# A two-helix minibinder against a DUF7344 domain

Hydrophobic side chains gain from being buried, while charged ones resist losing their water. The site on our target, a DUF7344 domain-containing protein from Haladaptatus, posed both problems at once, with leucines, valines and aromatic rings lying among aspartates and glutamates. All the structures and binding verdicts here were computed, and none was checked by experiment.

Here is the target: MSDDVLLGSGFGIKGEKYDDEAVENRLDTVFEMLADHQRRYVLRYLRETDDGIGSFDDLVKYIVAHDPESGNTERVVIRLYHTTLPKLEAAQFLTYDSGSGTVRYRSNPVVEELLDCVAYVE

And here is the 70-residue starting binder: SSPRERREFAEMLLEGMADIIRRREEKLERAIAAGASEDEIEYLRDLLDLARRIYEILREILEELEAEEQ

Predicted structure:
């Protein structure tokens, strides 16, 4: 585990009431989104790319290779296209251009913290 | 995700956050002992405070999930 995980996002909770409420609201949303295995693998993959950009096809390959609960490639493709990417995009964790097959990660400090936490235990 | 999946995820996150908190406490202690700048110490305290706050919210989430299973 790299020292980068320990440095976190710098998202403060220095006693400002608004900042505390922002963390609580955002954390509930991120928790619910990350409780799903395929959503975690999508974000994990995109975060590992140099520019936060990946292709739909590469996501499918990554999920099939790394998620033991994924099932076969056809099941991964269907869920990714119809459920996983739409939910992640609606929550603004990424954008997906179905015409090009391009997926772009939208960085979020709370997401970064929870994904780092998952890396310690998964 | 199901209620059981969310509970198991919260438990996993709490375990990971407890370890992150411990490591950040150690890093802050070492930085103070080494005479790090006030800016670096404040940054490390902010990171530690964030991890602690996330931990407490996850505890609350887990308690709510456990109560729902009753």
């Amino acid at each position: 585990m790299s020292d980068d995980v320990l440095l976190g996002s710098g998202f403060g909770i220095k006693g400002e009431k608004y900042d505390d409420e922002a963390v609580e609201n955002r954390l509930d949303t991120v928790f619910e989104m990350l409780a799903d295995h395929q959503r975690r693998y999508v974000l994990r993959y995109l975060r590992e790319t140099d520019d936060g950009i990946g292709s739909f096809d590469d996501l499918v390959k990554y999920i099939v290779a790394h998620d033991p609960e994924s099932g076969n490639t056809e099941r991964v493709v269907i869920r990714l296209y119809h459920t996983t990417l739409p939910k992640l995009e609606a929550a603004q964790f990424l954008t997906y251009d179905s015409g090009s097959g391009t997926v772009r990660y939208r960085s979020n400090p709370v997401v970064e913290e929870l994904l780092d936490c998952v890396a310690y235990v998964e | 995700s199901s209620p059981r999946e969310r509970r198991e995820f919260a438990e996993m996150l709490l375990e990971g956050m407890a370890d992150i908190i411990r490591r950040r406490e150690e890093k802050l202690e070492r930085a103070i002992a080494a005479g790090a700048s006030e800016d670096e110490i404040e940054y490390l305290r902010d990171l530690l405070d964030l991890a602690r706050r996330i931990y407490e919210i996850l505890r609350e989430i887990l308690e709510e999930l456990e109560a729902e299973e009753q």

A script made each variant from the best design so far, the incumbent. Substitutions always refer to the binder.

## Around the target's F31 and C117

We begin with L65->T, which was likely a setback. The leucine, on the binder's second helix, had only grazed the target's F31, yet with the smaller, polar threonine the complex could not be modelled reliably. So faint a contact hardly explained the loss, though threonine's poorer fit to helices may have contributed.

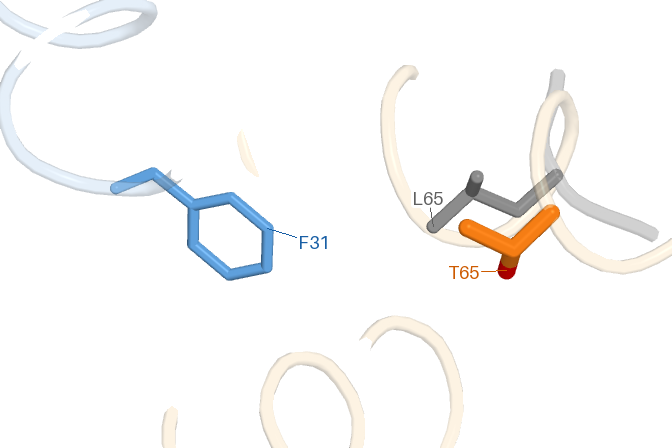
L65->T beside the target's F31, with the old side chain gray, the new one orange and target residues blue. Only one of the repeated predictions is pictured each time, with dashes for its possible hydrogen bonds; the discussion ignores those that don't recur across predictions.

For A10->V, M12->N and E42->D together, the call was that predicted binding fell steeply. On the first helix, A10 had rested against the target's F31 and M12 against its V121 and E122; the binder's E42 had no lasting partner. No dependable pose emerged. Valine may have crowded the ring, or asparagine may have surrendered methionine's hydrophobic reach.

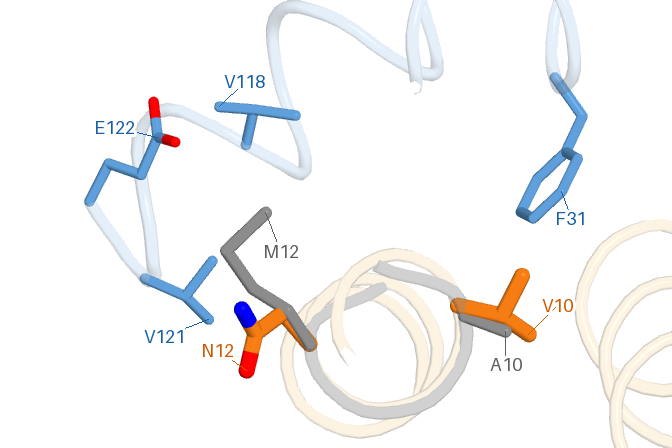
M12->N and A10->V laid onto the earlier pose, near the target's F31, V118, V121 and E122.

Swapped into the incumbent, G16->Q and M17->R badly impaired predicted binding. The glycine had skimmed the target's C117, Y120 and V121, and the methionine had leaned on that same cysteine. The variant found no convincing placement, perhaps because the two helices facing each other there left little room for added bulk.

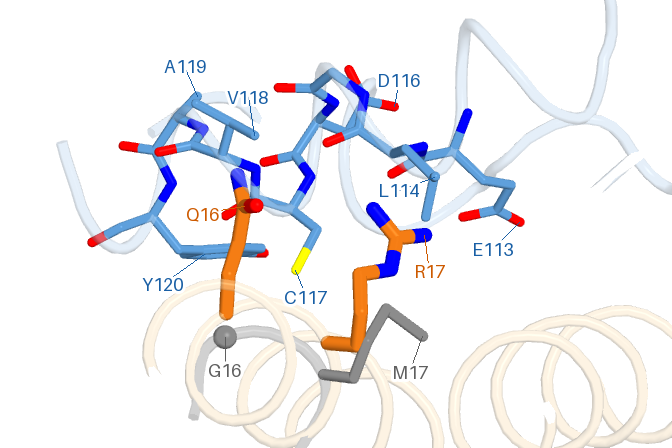
M17->R and G16->Q laid onto the earlier pose, along the target's E113 to Y120.

Once A10->L and L50->W were introduced, the modelled interaction weakened greatly. Both enlarged a residue already in contact, A10 with the target's F31 and second-helix L50 with its F11 and E113. Either could have overfilled its space, but without a trustworthy pose we could not tell which.

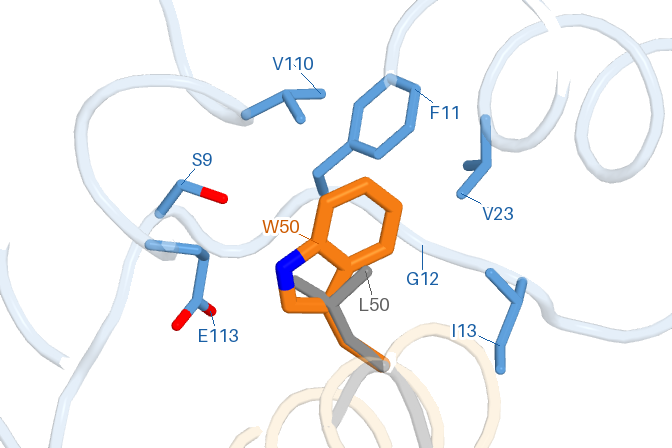
L50->W laid onto the earlier pose, near the target's F11, V23, V110 and E113.

Next came I20->A, whose predicted binding was stronger than the incumbent's. The first-helix isoleucine had pressed on the target's C117 and Y120, whereas alanine merely brushed the target's M1. Elsewhere, the binder's M17 reached the target's E113 and the binder's K27 formed a salt bridge with the target's D4, although the binder's E5 drew near the like-charged target E69. Removing bulk may have let the helix settle more comfortably. A20 was carried forward.

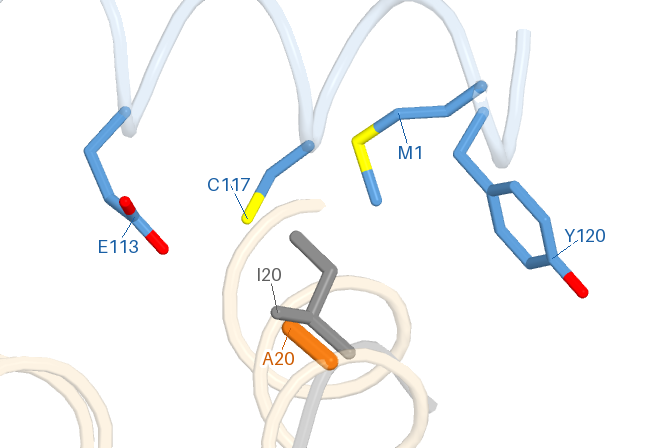
I20->A with the target's M1, E113, C117 and Y120.

## The second helix and the target's N-terminal region

When G16->I, D19->E and R53->M were introduced, predicted binding was severely weakened. The binder's D19 had lain against the target's Y120, and its R53 had paired with the target's D20. Methionine could not keep that salt bridge, and isoleucine put a branched group where glycine had skirted the target's C117 and V121. The pose became uncertain, leaving the cause unresolved.

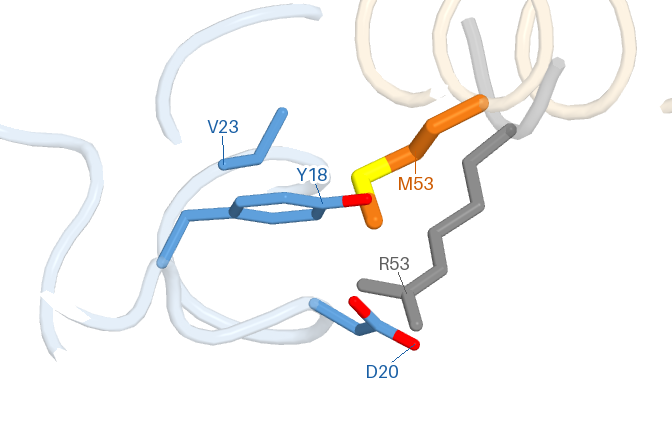
R53->M near the target's Y18, D20 and V23.

The pair A20->V and Y43->S was likely a major setback. The second-helix tyrosine had covered the target's L7 and K14, but neither serine nor valine held a steady contact, and the bridge from the binder's K27 to the target's D4 disappeared. Valine may have restored the branched bulk whose removal had helped, though the lost ring could also have mattered.

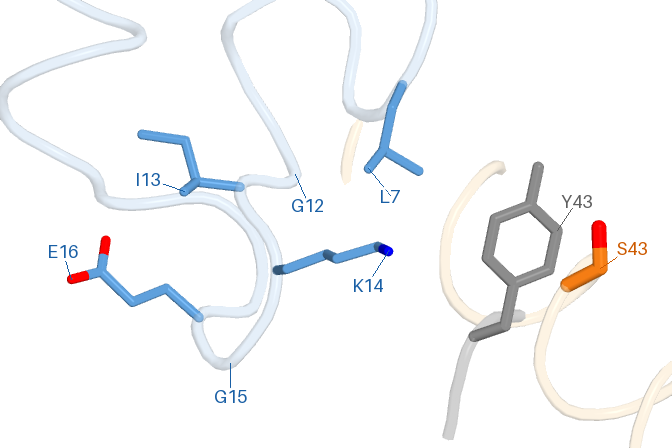
Y43->S near the target's L7 and K14 to E16.

The prediction for L13->R, D46->Q and L50->W was that binding dropped sharply, with no reliable pose. The binder's L13 had nestled among the target's F31, L114 and V118, a poor place to bury a charge, which made arginine a natural suspect. The binder's D46 had no regular partner, but tryptophan again replaced L50, which now touched the target's Y18.

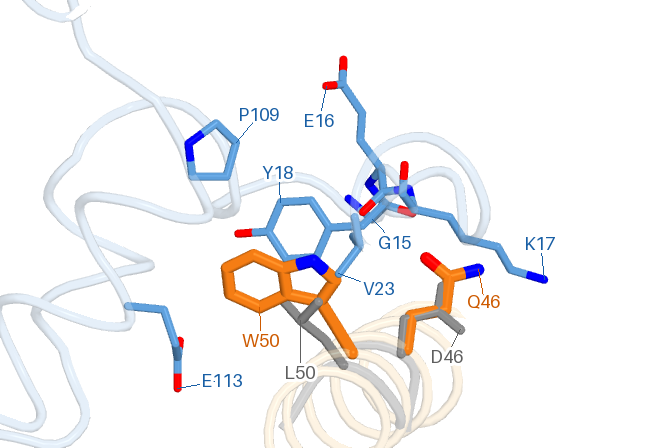
L50->W and D46->Q laid onto the earlier pose, near the target's G15 to Y18, V23, P109 and E113.

## The acidic rim beside the target's F31

Placed in the incumbent, R6->K and D19->E boosted predicted binding. Near the start of the first helix, lysine kept arginine's contact with the target's F31 and added a salt bridge to its E32. Glutamate stayed on the target's Y120, and generally suits a helix better than aspartate. The bridge was the visible gain, but neither substitution was tried alone. Both were kept.

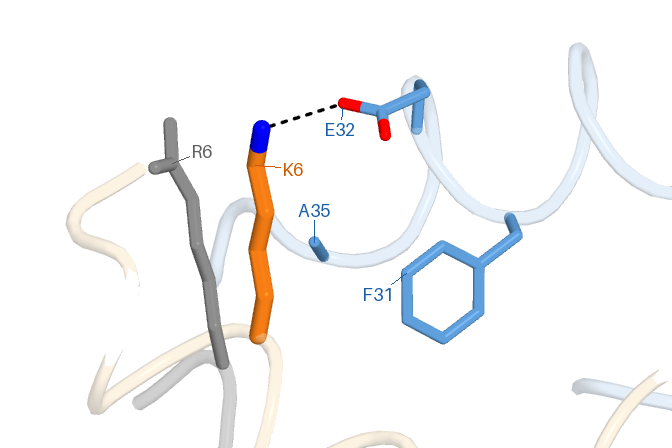
R6->K with the target's F31, E32 and A35.

With M17->Q, D46->N and I61->K in place, the modelled interaction strengthened. On the second helix, K61 still lay against the target's F31, as isoleucine had, and also paired with its D28. A lysine can offer its carbon chain to a ring and its charged tip to an acid, which plausibly suited this border. Q17 kept the target's C117 but let go of its E113, while the faint contact at binder position 46 moved from the target's I13 to E16. The binder's I57 lost the target's V23. This became the incumbent.

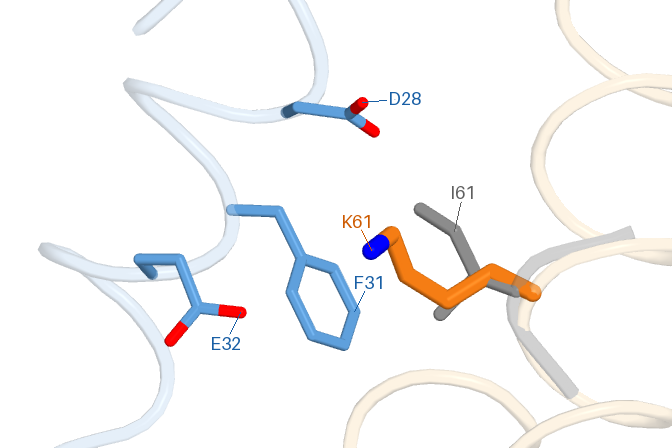
I61->K with the target's D28, F31 and E32.

## Facing the target's C-terminal helix

We then assessed G16->A with Y43->D, and predicted binding was far weaker than the incumbent's. Alanine bore on the target's C117, which glycine had only skimmed, and aspartate lost tyrosine's slight touch on the target's D4. The binder's K61 gained a bridge to the target's E32, but its L13, E15 and L50 lost the target's L114, V121 and Y18, respectively. Even a methyl group may have pried the surfaces apart.

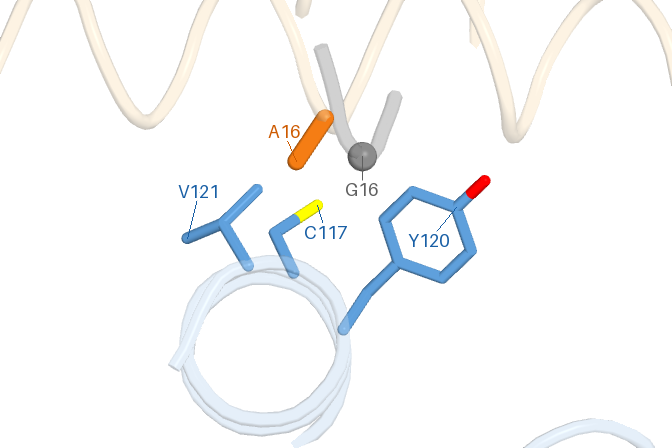
G16->A facing the target's C117, Y120 and V121.

When E15->F, G16->A and R23->F went into the first helix, predicted binding was greatly reduced. Locally, contacts grew: F15 added the target's Y120 to V121, A16 pressed on the target's C117 and Y120, and F23 found the target's D3, where arginine had been free. The binder's K61 again reached the target's E32. But the binder's L13, R53 and L58 slipped off the target's V118, Y18 and L27, respectively. Alanine at 16 had once more accompanied losses farther away.

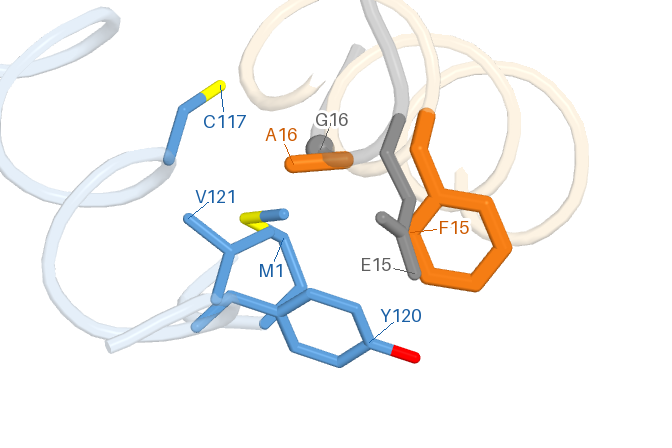
G16->A and E15->F near the target's M1, C117, Y120 and V121.

L13->K with E15->L was likely a large step backward. The binder's E15 had rested on the target's V121, a reasonable neighbor for leucine. Lysine, however, brought a charge to where L13 had met the target's F31, L114 and V118. As with arginine there, no credible pose remained.

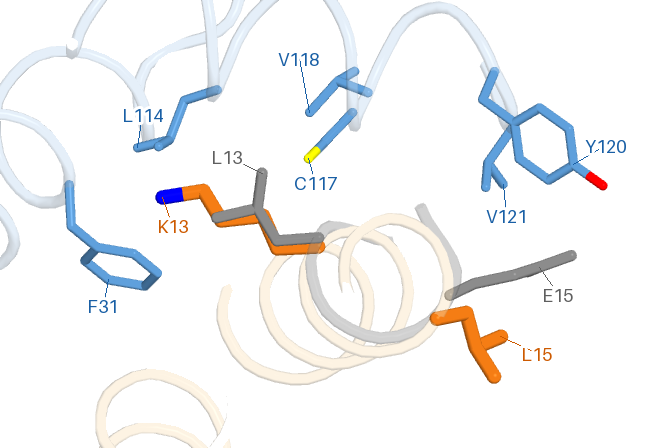
L13->K and E15->L laid onto the earlier pose, near the target's F31, L114, V118 and V121.

For S1->N, G16->L and Y43->F, the computed verdict was that binding went far down, and the placement was again uncertain. The binder's terminal serine had touched the target's A35 and hydrogen-bonded to the backbone of its D36, while the binder's Y43 had scarcely met the target's D4. Leucine at 16, opposite the target's C117, fitted the recurring suspicion of crowding.

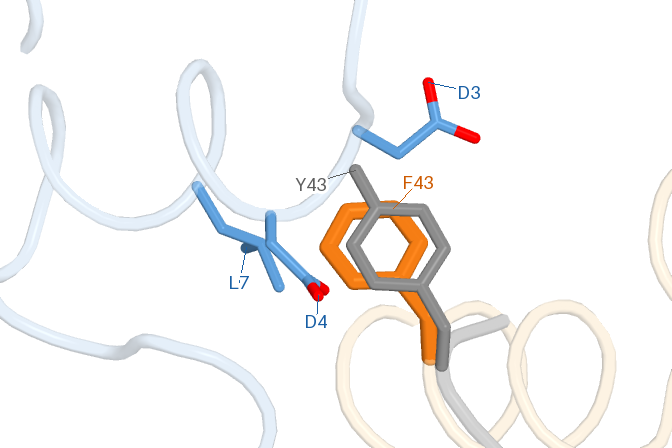
Y43->F laid onto the earlier pose, near the target's D3, D4 and L7.

## Between the target's V23, L27 and V110

Added to the incumbent, E15->F, Y43->D and L50->F enhanced predicted binding. F50 kept the target's Y18 and V23 and traded its F11 and I13 for P109, V110 and E113, apparently spanning two target helices. D43 left the target's D4 for its K14 and G15, hydrogen-bonding to the glycine's backbone, and F15 stayed on the target's V121. The binder's Q17 and I54 gained the target's E113, and its K61 switched from the target's D28 to E32, although the binder's S1 and L13 lost some packing.

All three were retained. F15 and D43 had each appeared in a losing variant alongside A16, which strengthened the case against that alanine.

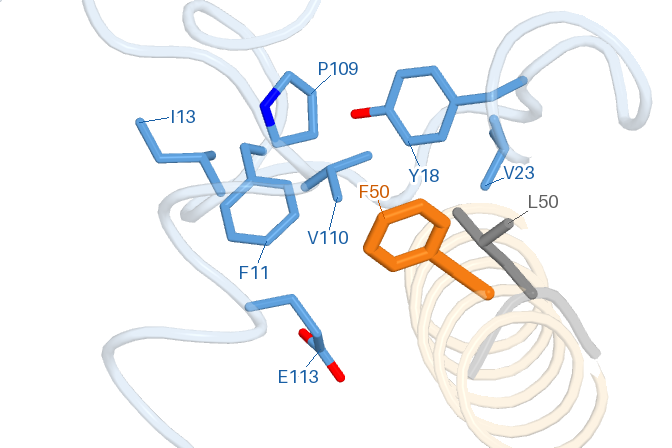
L50->F among the target's F11, I13, Y18, V23, P109, V110 and E113.

Once L13->F and L58->V were made, the modelled interaction weakened markedly. F13 kept the target's C117 but exchanged its F31 for L114, and the shorter valine only grazed the target's L27, where leucine had sat firmly. Contacts shifted as far away as the binder's S1 and D43, and its E5 approached the like-charged target D36. Shape seemed to matter here as well as hydrophobicity.

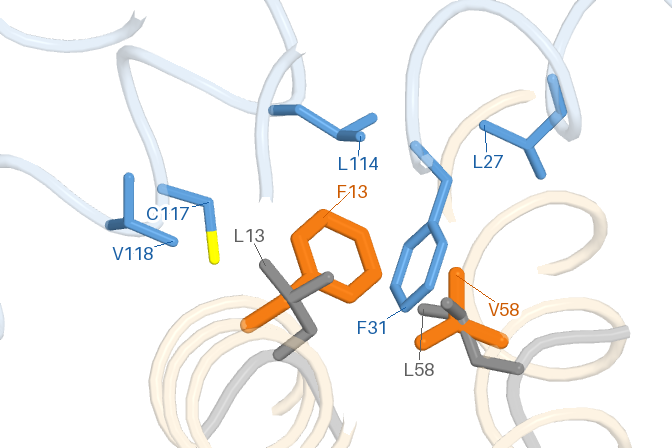
L13->F and L58->V with the target's L27, F31, L114, C117 and V118.

In the variant with K6->I and L58->F, predicted binding was much weaker than the incumbent's. Isoleucine could not replace lysine's salt bridge to the target's E32, and phenylalanine may have been too large against the target's L27. With no secure pose, both remained guesses.

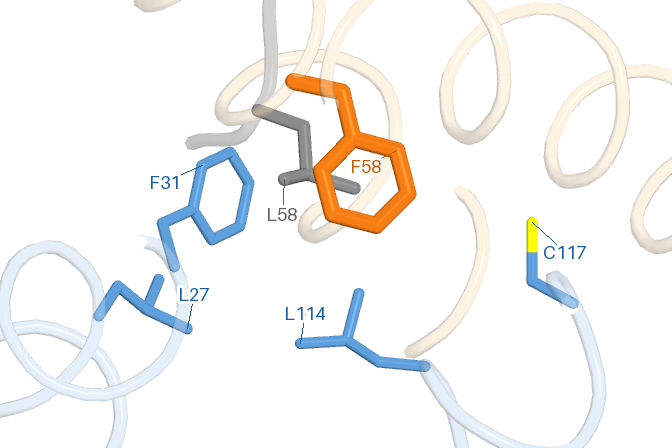
L58->F laid onto the earlier pose, near the target's L27, F31, L114 and C117.

When K27->A, R53->I and I57->G were introduced, predicted binding improved. Neither residue at binder position 27 held the target. I53 gave up arginine's salt bridge to the target's E24 and settled against its D20 and V23, so that charge pair was evidently dispensable. G57 only brushed the target's L27, abandoning isoleucine's contacts with V23 and E24. The binder's I54 gained the target's V23 and V110, and its N46 closed on the target's E16, while its K6 left the target's F31. Less bulk may have let the second helix move closer. These substitutions were kept.

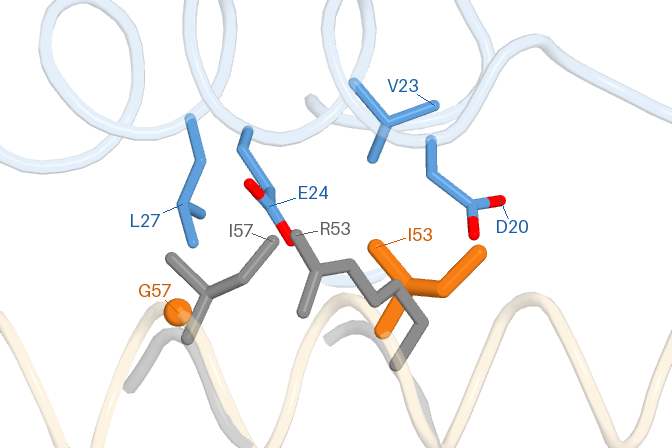
R53->I and I57->G with the target's D20, V23, E24 and L27.

## What this target wants

That variant was the best overall, with a confidently modelled interface and predicted binding far better than at the start.

Its sequence was: SSPREKREFAEMLLFGQAEAIRRREEALERAIAAGASEDEIEDLRNLLDFARIIYEGLREKLEELEAEEQ

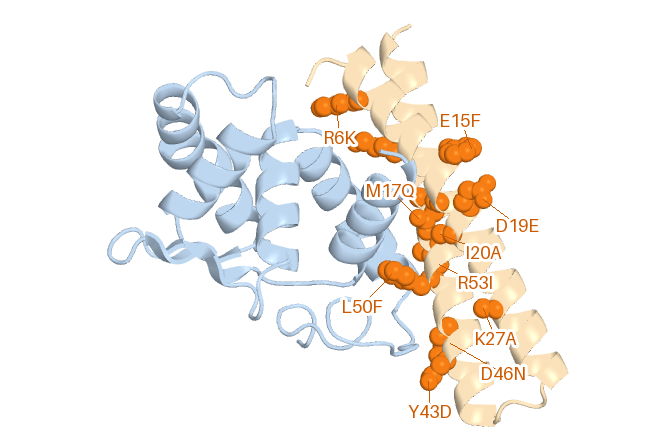
The final complex, with the target pale blue, the binder pale orange and side chains that differ from the start as orange spheres.

The predictions favored a closely fitted hydrophobic center. The binder's F9, A10 and L13 gathered around the target's F31, with M12 and F15 on the target's V121 and L58 on its L27. On the second helix, F50, I53 and I54 covered the target's V23, with F50 and I54 also reaching its V110.

At the rim, they favored long cationic or polar side chains: the binder's K6 and K61 against the target's E32, K61 also against its D28, and the binder's R24 and Q17 against the target's E113. The binder's D43 and N46 lined the target's loop around G15.

They also favored small residues at binder positions 16 and 20, and accepted glycine at 57. The things to avoid appeared to be any side chain at 16, more bulk at 10, charge or a ring at 13, tryptophan at 50, resizing L58 and threonine at 65. Only I20->A and L65->T were tried alone, so the other preferences remain inferences from substitutions made together.